The target is a glutaredoxin from Gammaproteobacteria: MITEPMTMANEETLILYLRNGCGYCHYVQDAIRKLGLTVEERNIWEDPAFEEELMSVTGRRVVPVLRAIDNEGASRWIPESRDIIEYLVSHHSAD

The starting binder is a nanobody: QVQLQESGGGLVQPGGSLRLSCAASGTPIRFFDMGWYRQAPGKERELVASIDFLGSTEYAESVEGRFTISRDNVKNTLYLQMNSLKPEDTAMYYCRDEHDESWGQGTQVTVSS

Here is the predicted structure of the unmutated complex.
Amino acid sequence: MITEPMTMANEETLILYLRNGCGYCHYVQDAIRKLGLTVEERNIWEDPAFEEELMSVTGRRVVPVLRAIDNEGASRWIPESRDIIEYLVSHHSAD
Amino acid sequence: QVQLQESGGGLVQPGGSLRLSCAASGTPIRFFDMGWYRQAPGKERELVASIDFLGSTEYAESVEGRFTISRDNVKNTLYLQMNSLKPEDTAMYYCRDEHDESWGQGTQVTVSS
Repeated sequence: MITEPMTMANEETLILYLRNGCGYCHYVQDAIRKLGLTVEERNIWEDPAFEEELMSVTGRRVVPVLRAIDNEGASRWIPESRDIIEYLVSHHSAD
Repeated sequence: QVQLQESGGGLVQPGGSLRLSCAASGTPIRFFDMGWYRQAPGKERELVASIDFLGSTEYAESVEGRFTISRDNVKNTLYLQMNSLKPEDTAMYYCRDEHDESWGQGTQVTVSS
């Protein structure tokens, strides 16, 4: 069972925090590609501001982390590749 | 933490059919890519069929047209329907969750007259 409210596909803004050489990030990117989603990528090794943002919210420099922003500007932060993929499929699947 | 349990193997004559099952626990399999692999004695384990979370399937050339991968998301179970079996299909068959790279214990398929 997904969340109680009906979730409309394509209503959220999606941001993926990642880094070079991250195998679990690749699994998430593959799911994004297959779902046809538009996601902004923030590489924490390329811009220290992205790493600091991640640190301030999660307390760790661990990627991947998905940030889903609803139409009211509220952010949901989802660490862990398996949890990210479950979220994306549950909320953005054509099925 | 994904646990996979294969069943449905056995001894069958050439031309026969078998349906393999892989019961999964610890995670809903509908979210992830899943596959069937096989390993004959003295050979490397090889991909037989895969299904992604969108339901798209791929098959090894040696089994295309004869084998069908499917899943039942309610039962959290992956299937392999094997038709027109040949002696060269004899192998231990394994289910795999591609994200966690988890394997089941395997089920033996033997095709022999």

Residues are numbered sequentially along each chain, not by an antibody scheme. Nothing here is measured in a lab: the structures are computed, and each effect is judged from the predicted interface.

The site lies on the target's helices. The binder's CDR1 loop rests T27, F31 and F32 on a surface formed by target R82, I85, E86 and V89. In CDR2, F53 lies against target A31, K34, L35 and V89, and L54 touches K34. That lysine also forms salt bridges with binder D33 and D52. In CDR3, D97 and D100 pair with target R82, H99 sits among target Y24, Y27, S81 and R82, and E101 hydrogen-bonds to Y27.

## Variant 1: F53H

What does F53H do in CDR2? The variant ranks lower than the starting design and is set aside. F53 covers a largely nonpolar patch at target A31, K34, L35 and V89, and with histidine the binder cannot be placed reliably. In this setting, the smaller, more polar ring probably covers that patch less well.

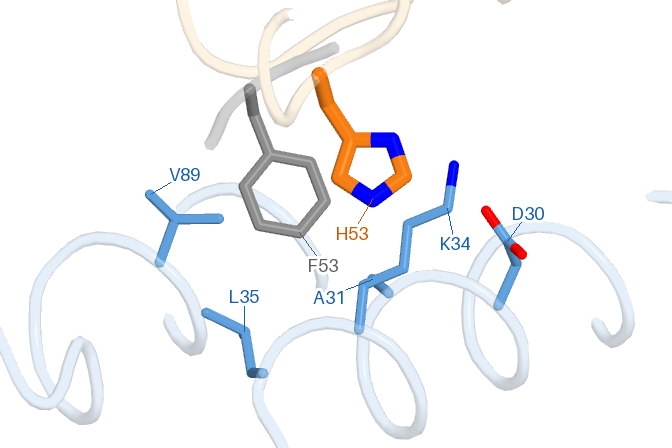
F53H near target D30, A31, K34, L35 and V89, with the old side chain gray, the new one orange and target residues blue. Only one of the repeated predictions is pictured each time, with dashes for its possible hydrogen bonds; some don't hold up in repeat predictions, and the text doesn't count them.

## Variant 2: D100Y

How does D100Y fare in CDR3? It is predicted to bind worse, so the starting design stays. Binder D100 forms a salt bridge with target R82, which a neutral tyrosine cannot reproduce. Losing that attraction may be why no dependable arrangement of the complex emerges.

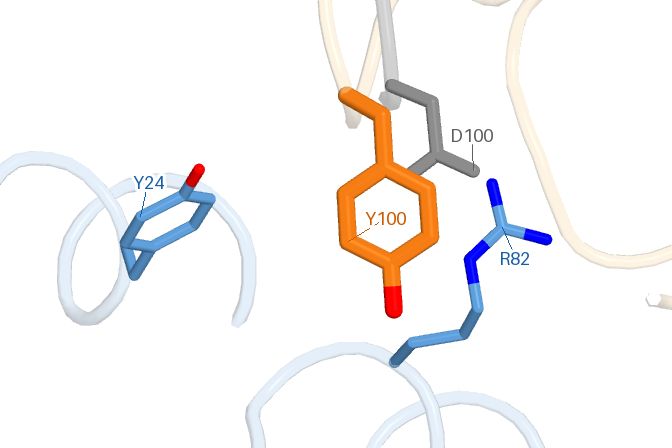
D100Y beside target Y24 and R82.

## Variant 3: P28L and F53H

What happens when P28L in CDR1 accompanies F53H? The pair ranks higher and becomes the best design so far. P28 has no lasting contact, whereas L28 reaches target V89, and the binder shifts on the site. H53 now lies against target Y27 and D30, with a hydrogen bond to D30 and a backbone hydrogen bond to K34.

Binder F31 leaves target E86 and takes up A31 and K34, while binder R30 gains a backbone hydrogen bond to K34. Binder D52 and L54 lose their hold on that lysine. Since F53H alone ranks lower, P28L makes the difference in this background, though it is never tested by itself. Plausibly the leucine favors a pose in which F31 covers the nonpolar patch and histidine finds a polar partner.

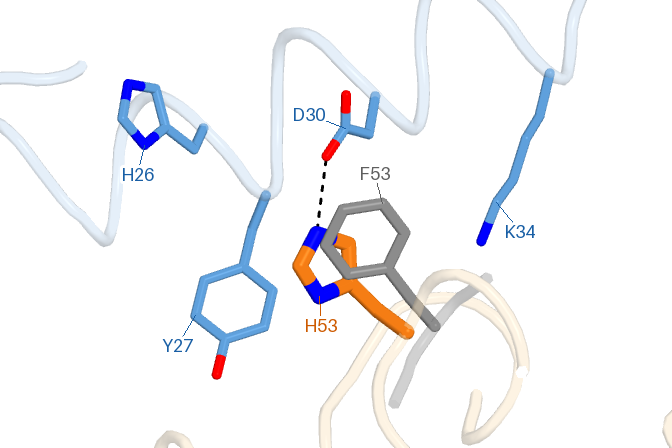
F53H with target H26, Y27, D30 and K34, the old binder laid onto the new pose.

## Variant 4: D97S

What is the effect of D97S in CDR3? The predicted effect is strongly negative, and D97 is kept. The aspartate forms a salt bridge with target R82, and with serine the binder's position becomes uncertain. Serine is short and uncharged, and binder D100 apparently cannot hold the arginine well enough alone.

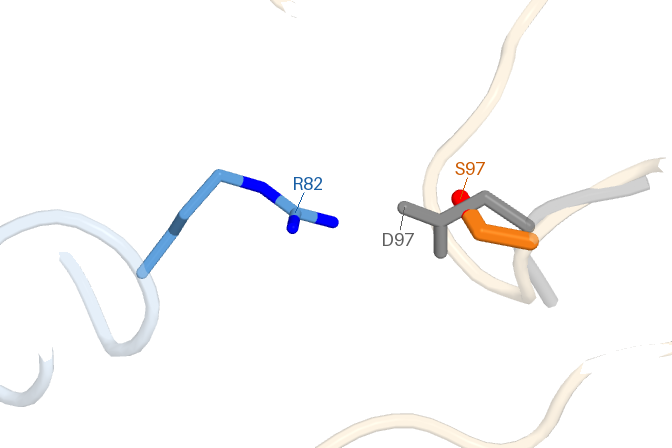
D97S beside target R82, the variant laid onto the earlier design's pose.

## Variant 5: F31M and L54Q

How do F31M in CDR1 and L54Q in CDR2 act together? They rank far worse, and neither is kept. In the best design so far, F31 nestles among target A31, K34, L35, I85 and V89, while L54 touches target D30. The variant has no trustworthy pose. Both changes put flexible chains in place of firmer nonpolar shapes, but this pair cannot separate their effects.

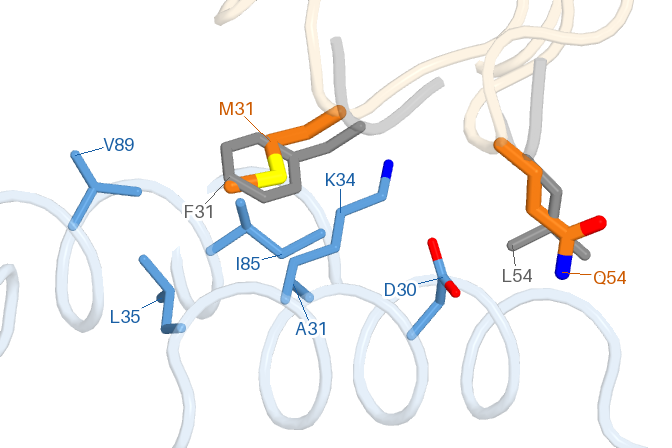
F31M and L54Q with target D30, A31, K34, L35, I85 and V89.

## Variant 6: G26L and L28F

Where do G26L and L28F, both in CDR1, leave the design? It ranks lower, so both changes are dropped. Binder G26 only grazes target R82, and L26 merely brushes R82 and E86. F28 keeps the contact with target V89 and adds E86. These contacts do not explain the decline, although lost glycine flexibility or an awkward fit of the ring could contribute.

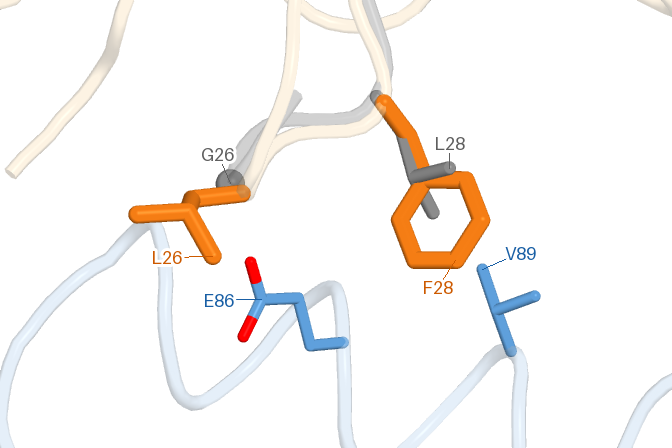
L28F and G26L with target E86 and V89.

## Variant 7: D33N

What follows from D33N in CDR1? The variant is predicted to bind worse, and D33 stays. Aspartate and asparagine both lie against target Y27 and hydrogen-bond to it, so the contacts show no cause. One possibility is that the charged carboxylate accepts a stronger hydrogen bond than the neutral amide.

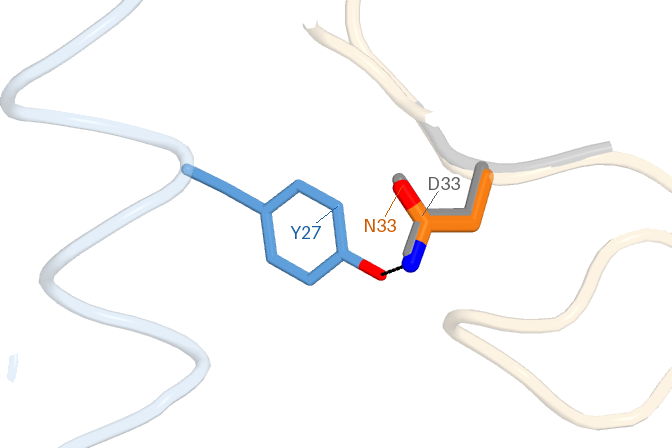
D33N beside target Y27.

## Variant 8: F31M

What does F31M do by itself? It ranks far lower and is discarded. The binder no longer settles convincingly, so this change is enough for a large loss even without L54Q. Methionine is hydrophobic, but it probably cannot match the broad, rigid face that phenylalanine presents to target A31, K34, L35, I85 and V89.

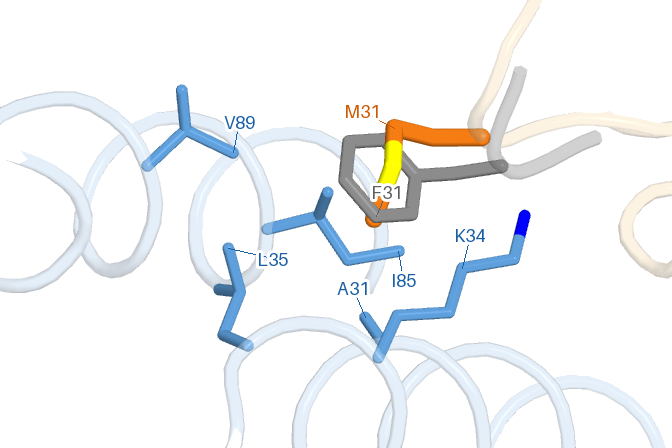
F31M among target A31, K34, L35, I85 and V89.

## Variant 9: H53R

How does the design respond to H53R in CDR2? Predicted binding is much worse, so H53 remains. The histidine rests against target Y27 and D30 and hydrogen-bonds to D30, while the arginine variant finds no clear placement. Arginine might seem a natural partner for D30, but its length and the nearby positive charge of target K34 may count against it.

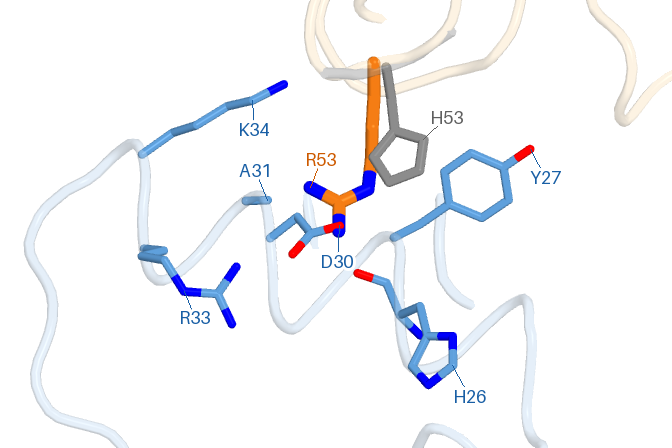
H53R with target H26, Y27, D30, A31, R33 and K34, the variant laid onto the earlier design's pose.

## Variant 10: D100Y

What does D100Y do now that L28 and H53 are present? It ranks far worse and is again left out. Binder D100 still pairs with target R82 in the shifted pose, and tyrosine leaves the docking in doubt. A loss in both backgrounds suggests that the charge pair matters in either pose.

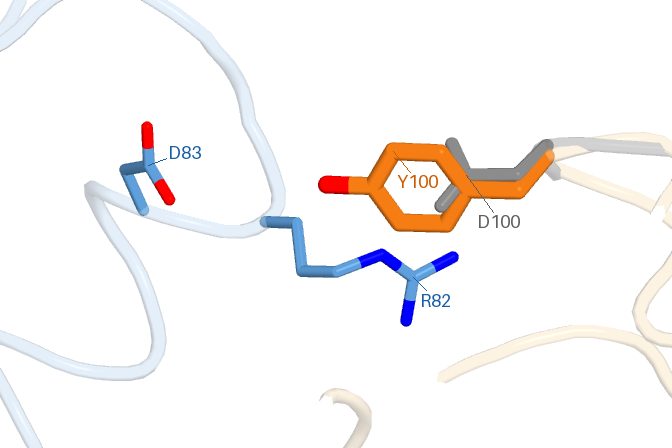
D100Y near target R82 and D83, the variant laid onto the earlier design's pose.

## Variant 11: D33E and L54F

What comes of combining D33E in CDR1 with L54F in CDR2? The predicted effect is large and negative, and both are dropped. D33 hydrogen-bonds to target Y27 and L54 leans on target D30, but the variant yields no reliable complex. Both new side chains are bigger, so crowding is plausible, with either or both responsible.

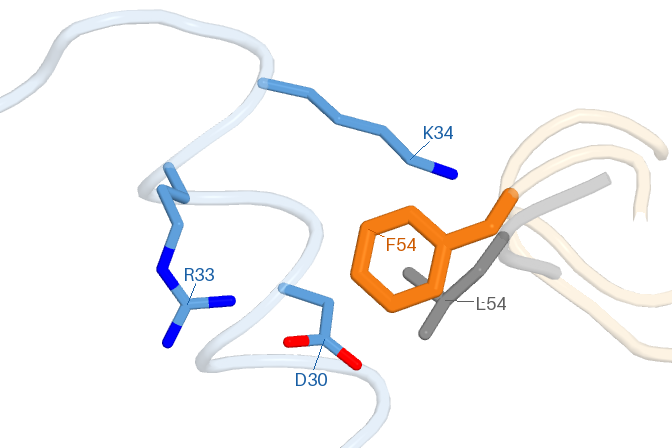
L54F near target D30, R33 and K34, the variant laid onto the earlier design's pose.

## Variant 12: F31Y and D97F

How do F31Y in CDR1 and D97F in CDR3 fare? Together they rank far lower, and neither carries forward. The binder's placement is unresolved. F31Y adds a hydroxyl to a ring in the nonpolar patch around target A31 and I85, and D97F removes an acid that pairs with target R82. The lost charge could suffice, as D97S suggests, so the tyrosine's own effect is unknown.

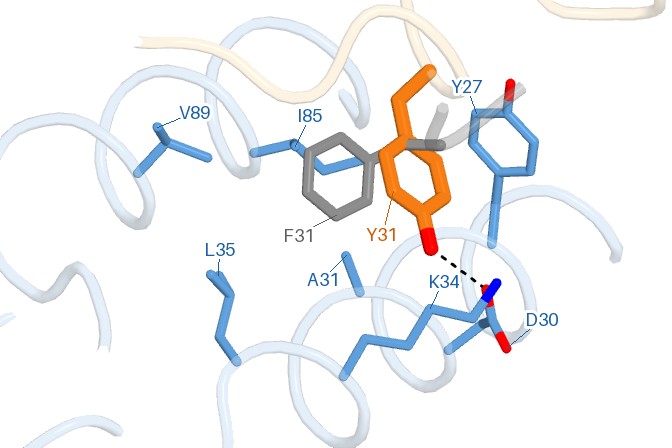
F31Y among target Y27, D30, A31, K34, L35, I85 and V89.

## Variant 13: F31I

What happens with F31I in CDR1? The variant is predicted to bind far worse, so F31 stays. Phenylalanine spans the gap from target A31 and L35 to I85 and V89, whereas isoleucine gives no credible pose. Its shorter, branched chain probably cannot fill the same space.

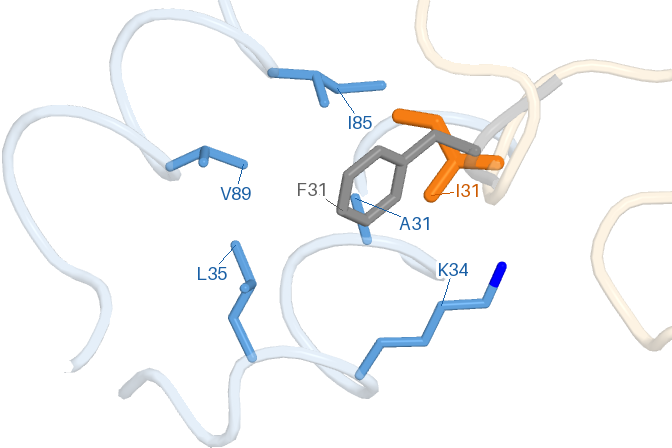
F31I with target A31, K34, L35, I85 and V89, the variant laid onto the earlier design's pose.

## Variant 14: L28N and D100T

What is the result of L28N in CDR1 with D100T in CDR3? This variant ranks much worse and is set aside. L28 makes a nonpolar contact with target V89 and D100 a salt bridge with target R82, and their replacements cannot be located with confidence. Polar asparagine and uncharged threonine both look ill suited to those partners, but their shares of the loss are unknown.

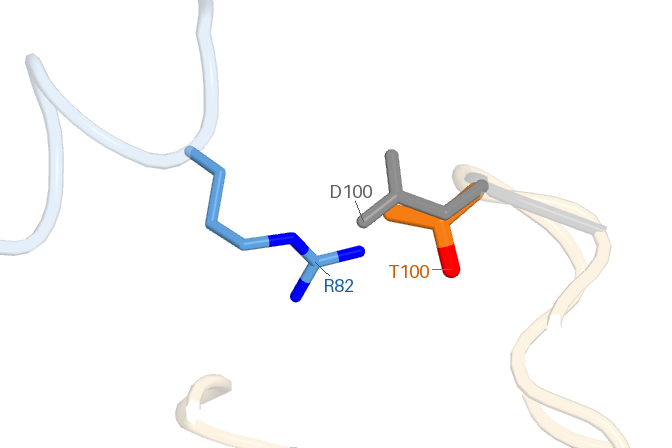
D100T beside target R82, the variant laid onto the earlier design's pose.

## Variant 15: F32M

How does F32M in CDR1 compare? It ranks far below the best design so far, which keeps F32. The ring sits among target Y27, R82 and I85, and with methionine the modelled complex is doubtful. A flat aromatic face likely suits the tyrosine ring and the arginine's planar group better than a flexible chain does.

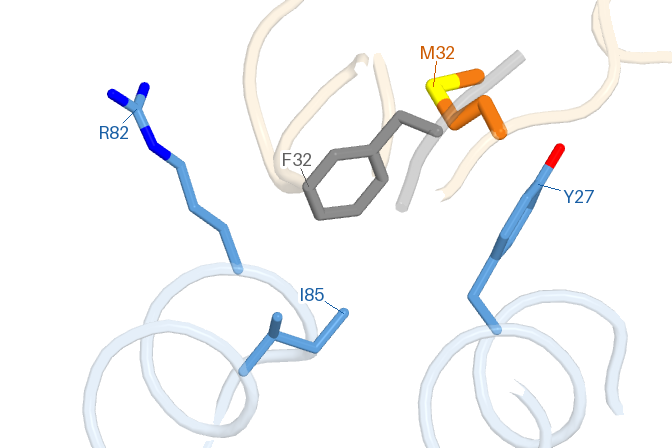
F32M among target Y27, R82 and I85.

## Variant 16: R30E

What does the charge reversal R30E do in CDR1? The predicted effect is positive, and E30 joins the best design so far. Both residues make a backbone hydrogen bond to target K34, and binder L28 gains contact with target E86. The unchanged bond does not explain the gain. A likely reason is electrostatic, since a negative side chain replaces a positive one near the lysine.

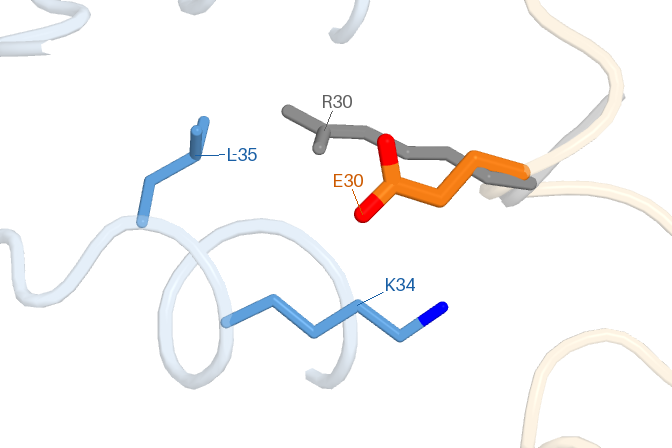
R30E beside target K34 and L35.

## Variant 17: F31V

Where does F31V in CDR1 rank? It comes far lower and is not kept. F31 here touches target A31, K34, I85 and V89, and with valine the binder has no well-defined position. As with methionine and isoleucine, hydrophobicity seems insufficient without the ring's size and shape.

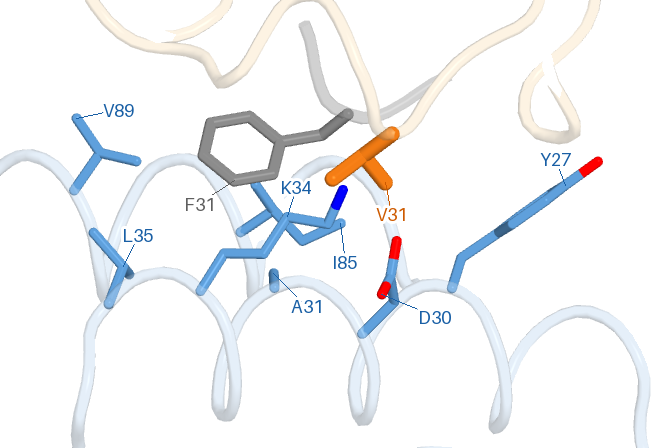
F31V among target Y27, D30, A31, K34, L35, I85 and V89.

## Variant 18: H99V

What does H99V do in CDR3? It is predicted to bind far better and is carried forward. Valine keeps histidine's contacts with target Y24 and Y27 but gives up the hydrogen bond to S81, which binder F32 now touches. Binder E30 and H53 also lose their backbone hydrogen bonds to target K34. A compact nonpolar side chain may fit the tyrosines well enough to outweigh the lost bonds.

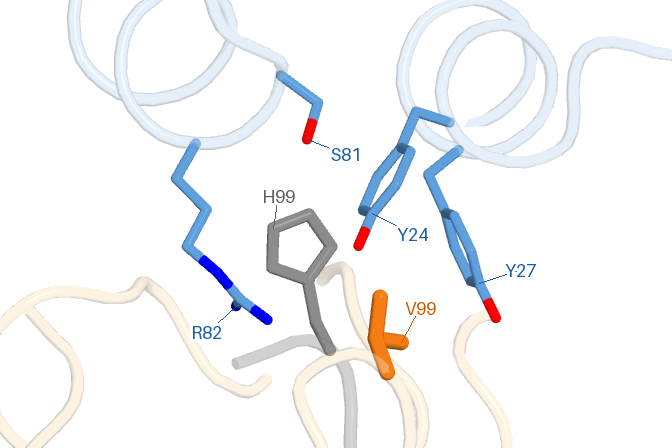
H99V with target Y24, Y27, S81 and R82.

## Variant 19: S56N

What is the effect of S56N in CDR2? The ranking is essentially unchanged, and S56 stays. Neither serine nor asparagine makes a lasting contact with the target, which probably accounts for the indifference. Binder L28 loses its contact with target E86 at no evident cost.

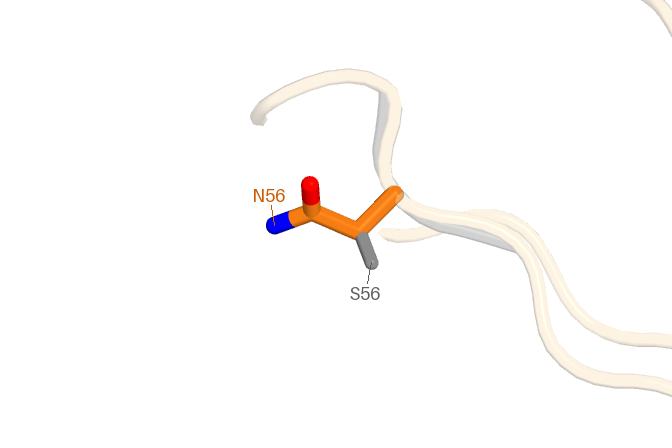
S56N, with no target residue close enough to be drawn.

## What this target wants

The best design overall carries P28L, R30E, F53H and H99V, ranks far higher than the start, and has a confidently predicted interface: QVQLQESGGGLVQPGGSLRLSCAASGTLIEFFDMGWYRQAPGKERELVASIDHLGSTEYAESVEGRFTISRDNVKNTLYLQMNSLKPEDTAMYYCRDEVDESWGQGTQVTVSS

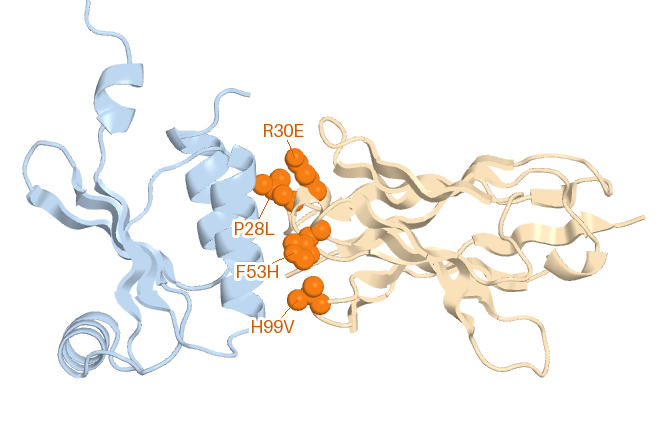
The final complex, with the target pale blue, the binder pale orange and the side chains that differ from the start as orange spheres.

The predictions favor a core of phenylalanines at binder positions 31 and 32. F31 lies among target A31, K34, I85 and V89, and F32 among target Y27, S81, R82 and I85. Aliphatic side chains flank them, with L28 on target I85, E86 and V89, and V99 against target Y24 and Y27.

Around that core, they favor acids facing the target's basic residues. Binder D97 and D100 both pair with target R82, and D100 also hydrogen-bonds to Y24. In the final model, binder E30 forms a salt bridge with target K34, although framework R71 leaves a like charge near that lysine. Binder D33 suits target Y27, and H53 suits target D30 in the pose seen with L28.

The predictions disfavor removing either acid from target R82, replacing the core rings with nonaromatic chains, neutralizing D33, or placing arginine at binder position 30 or 53. They also reward fit over added contact: the bulkier G26L and L28F pair touches more of the target and ranks lower, while H99V gives up hydrogen bonds and ranks far higher.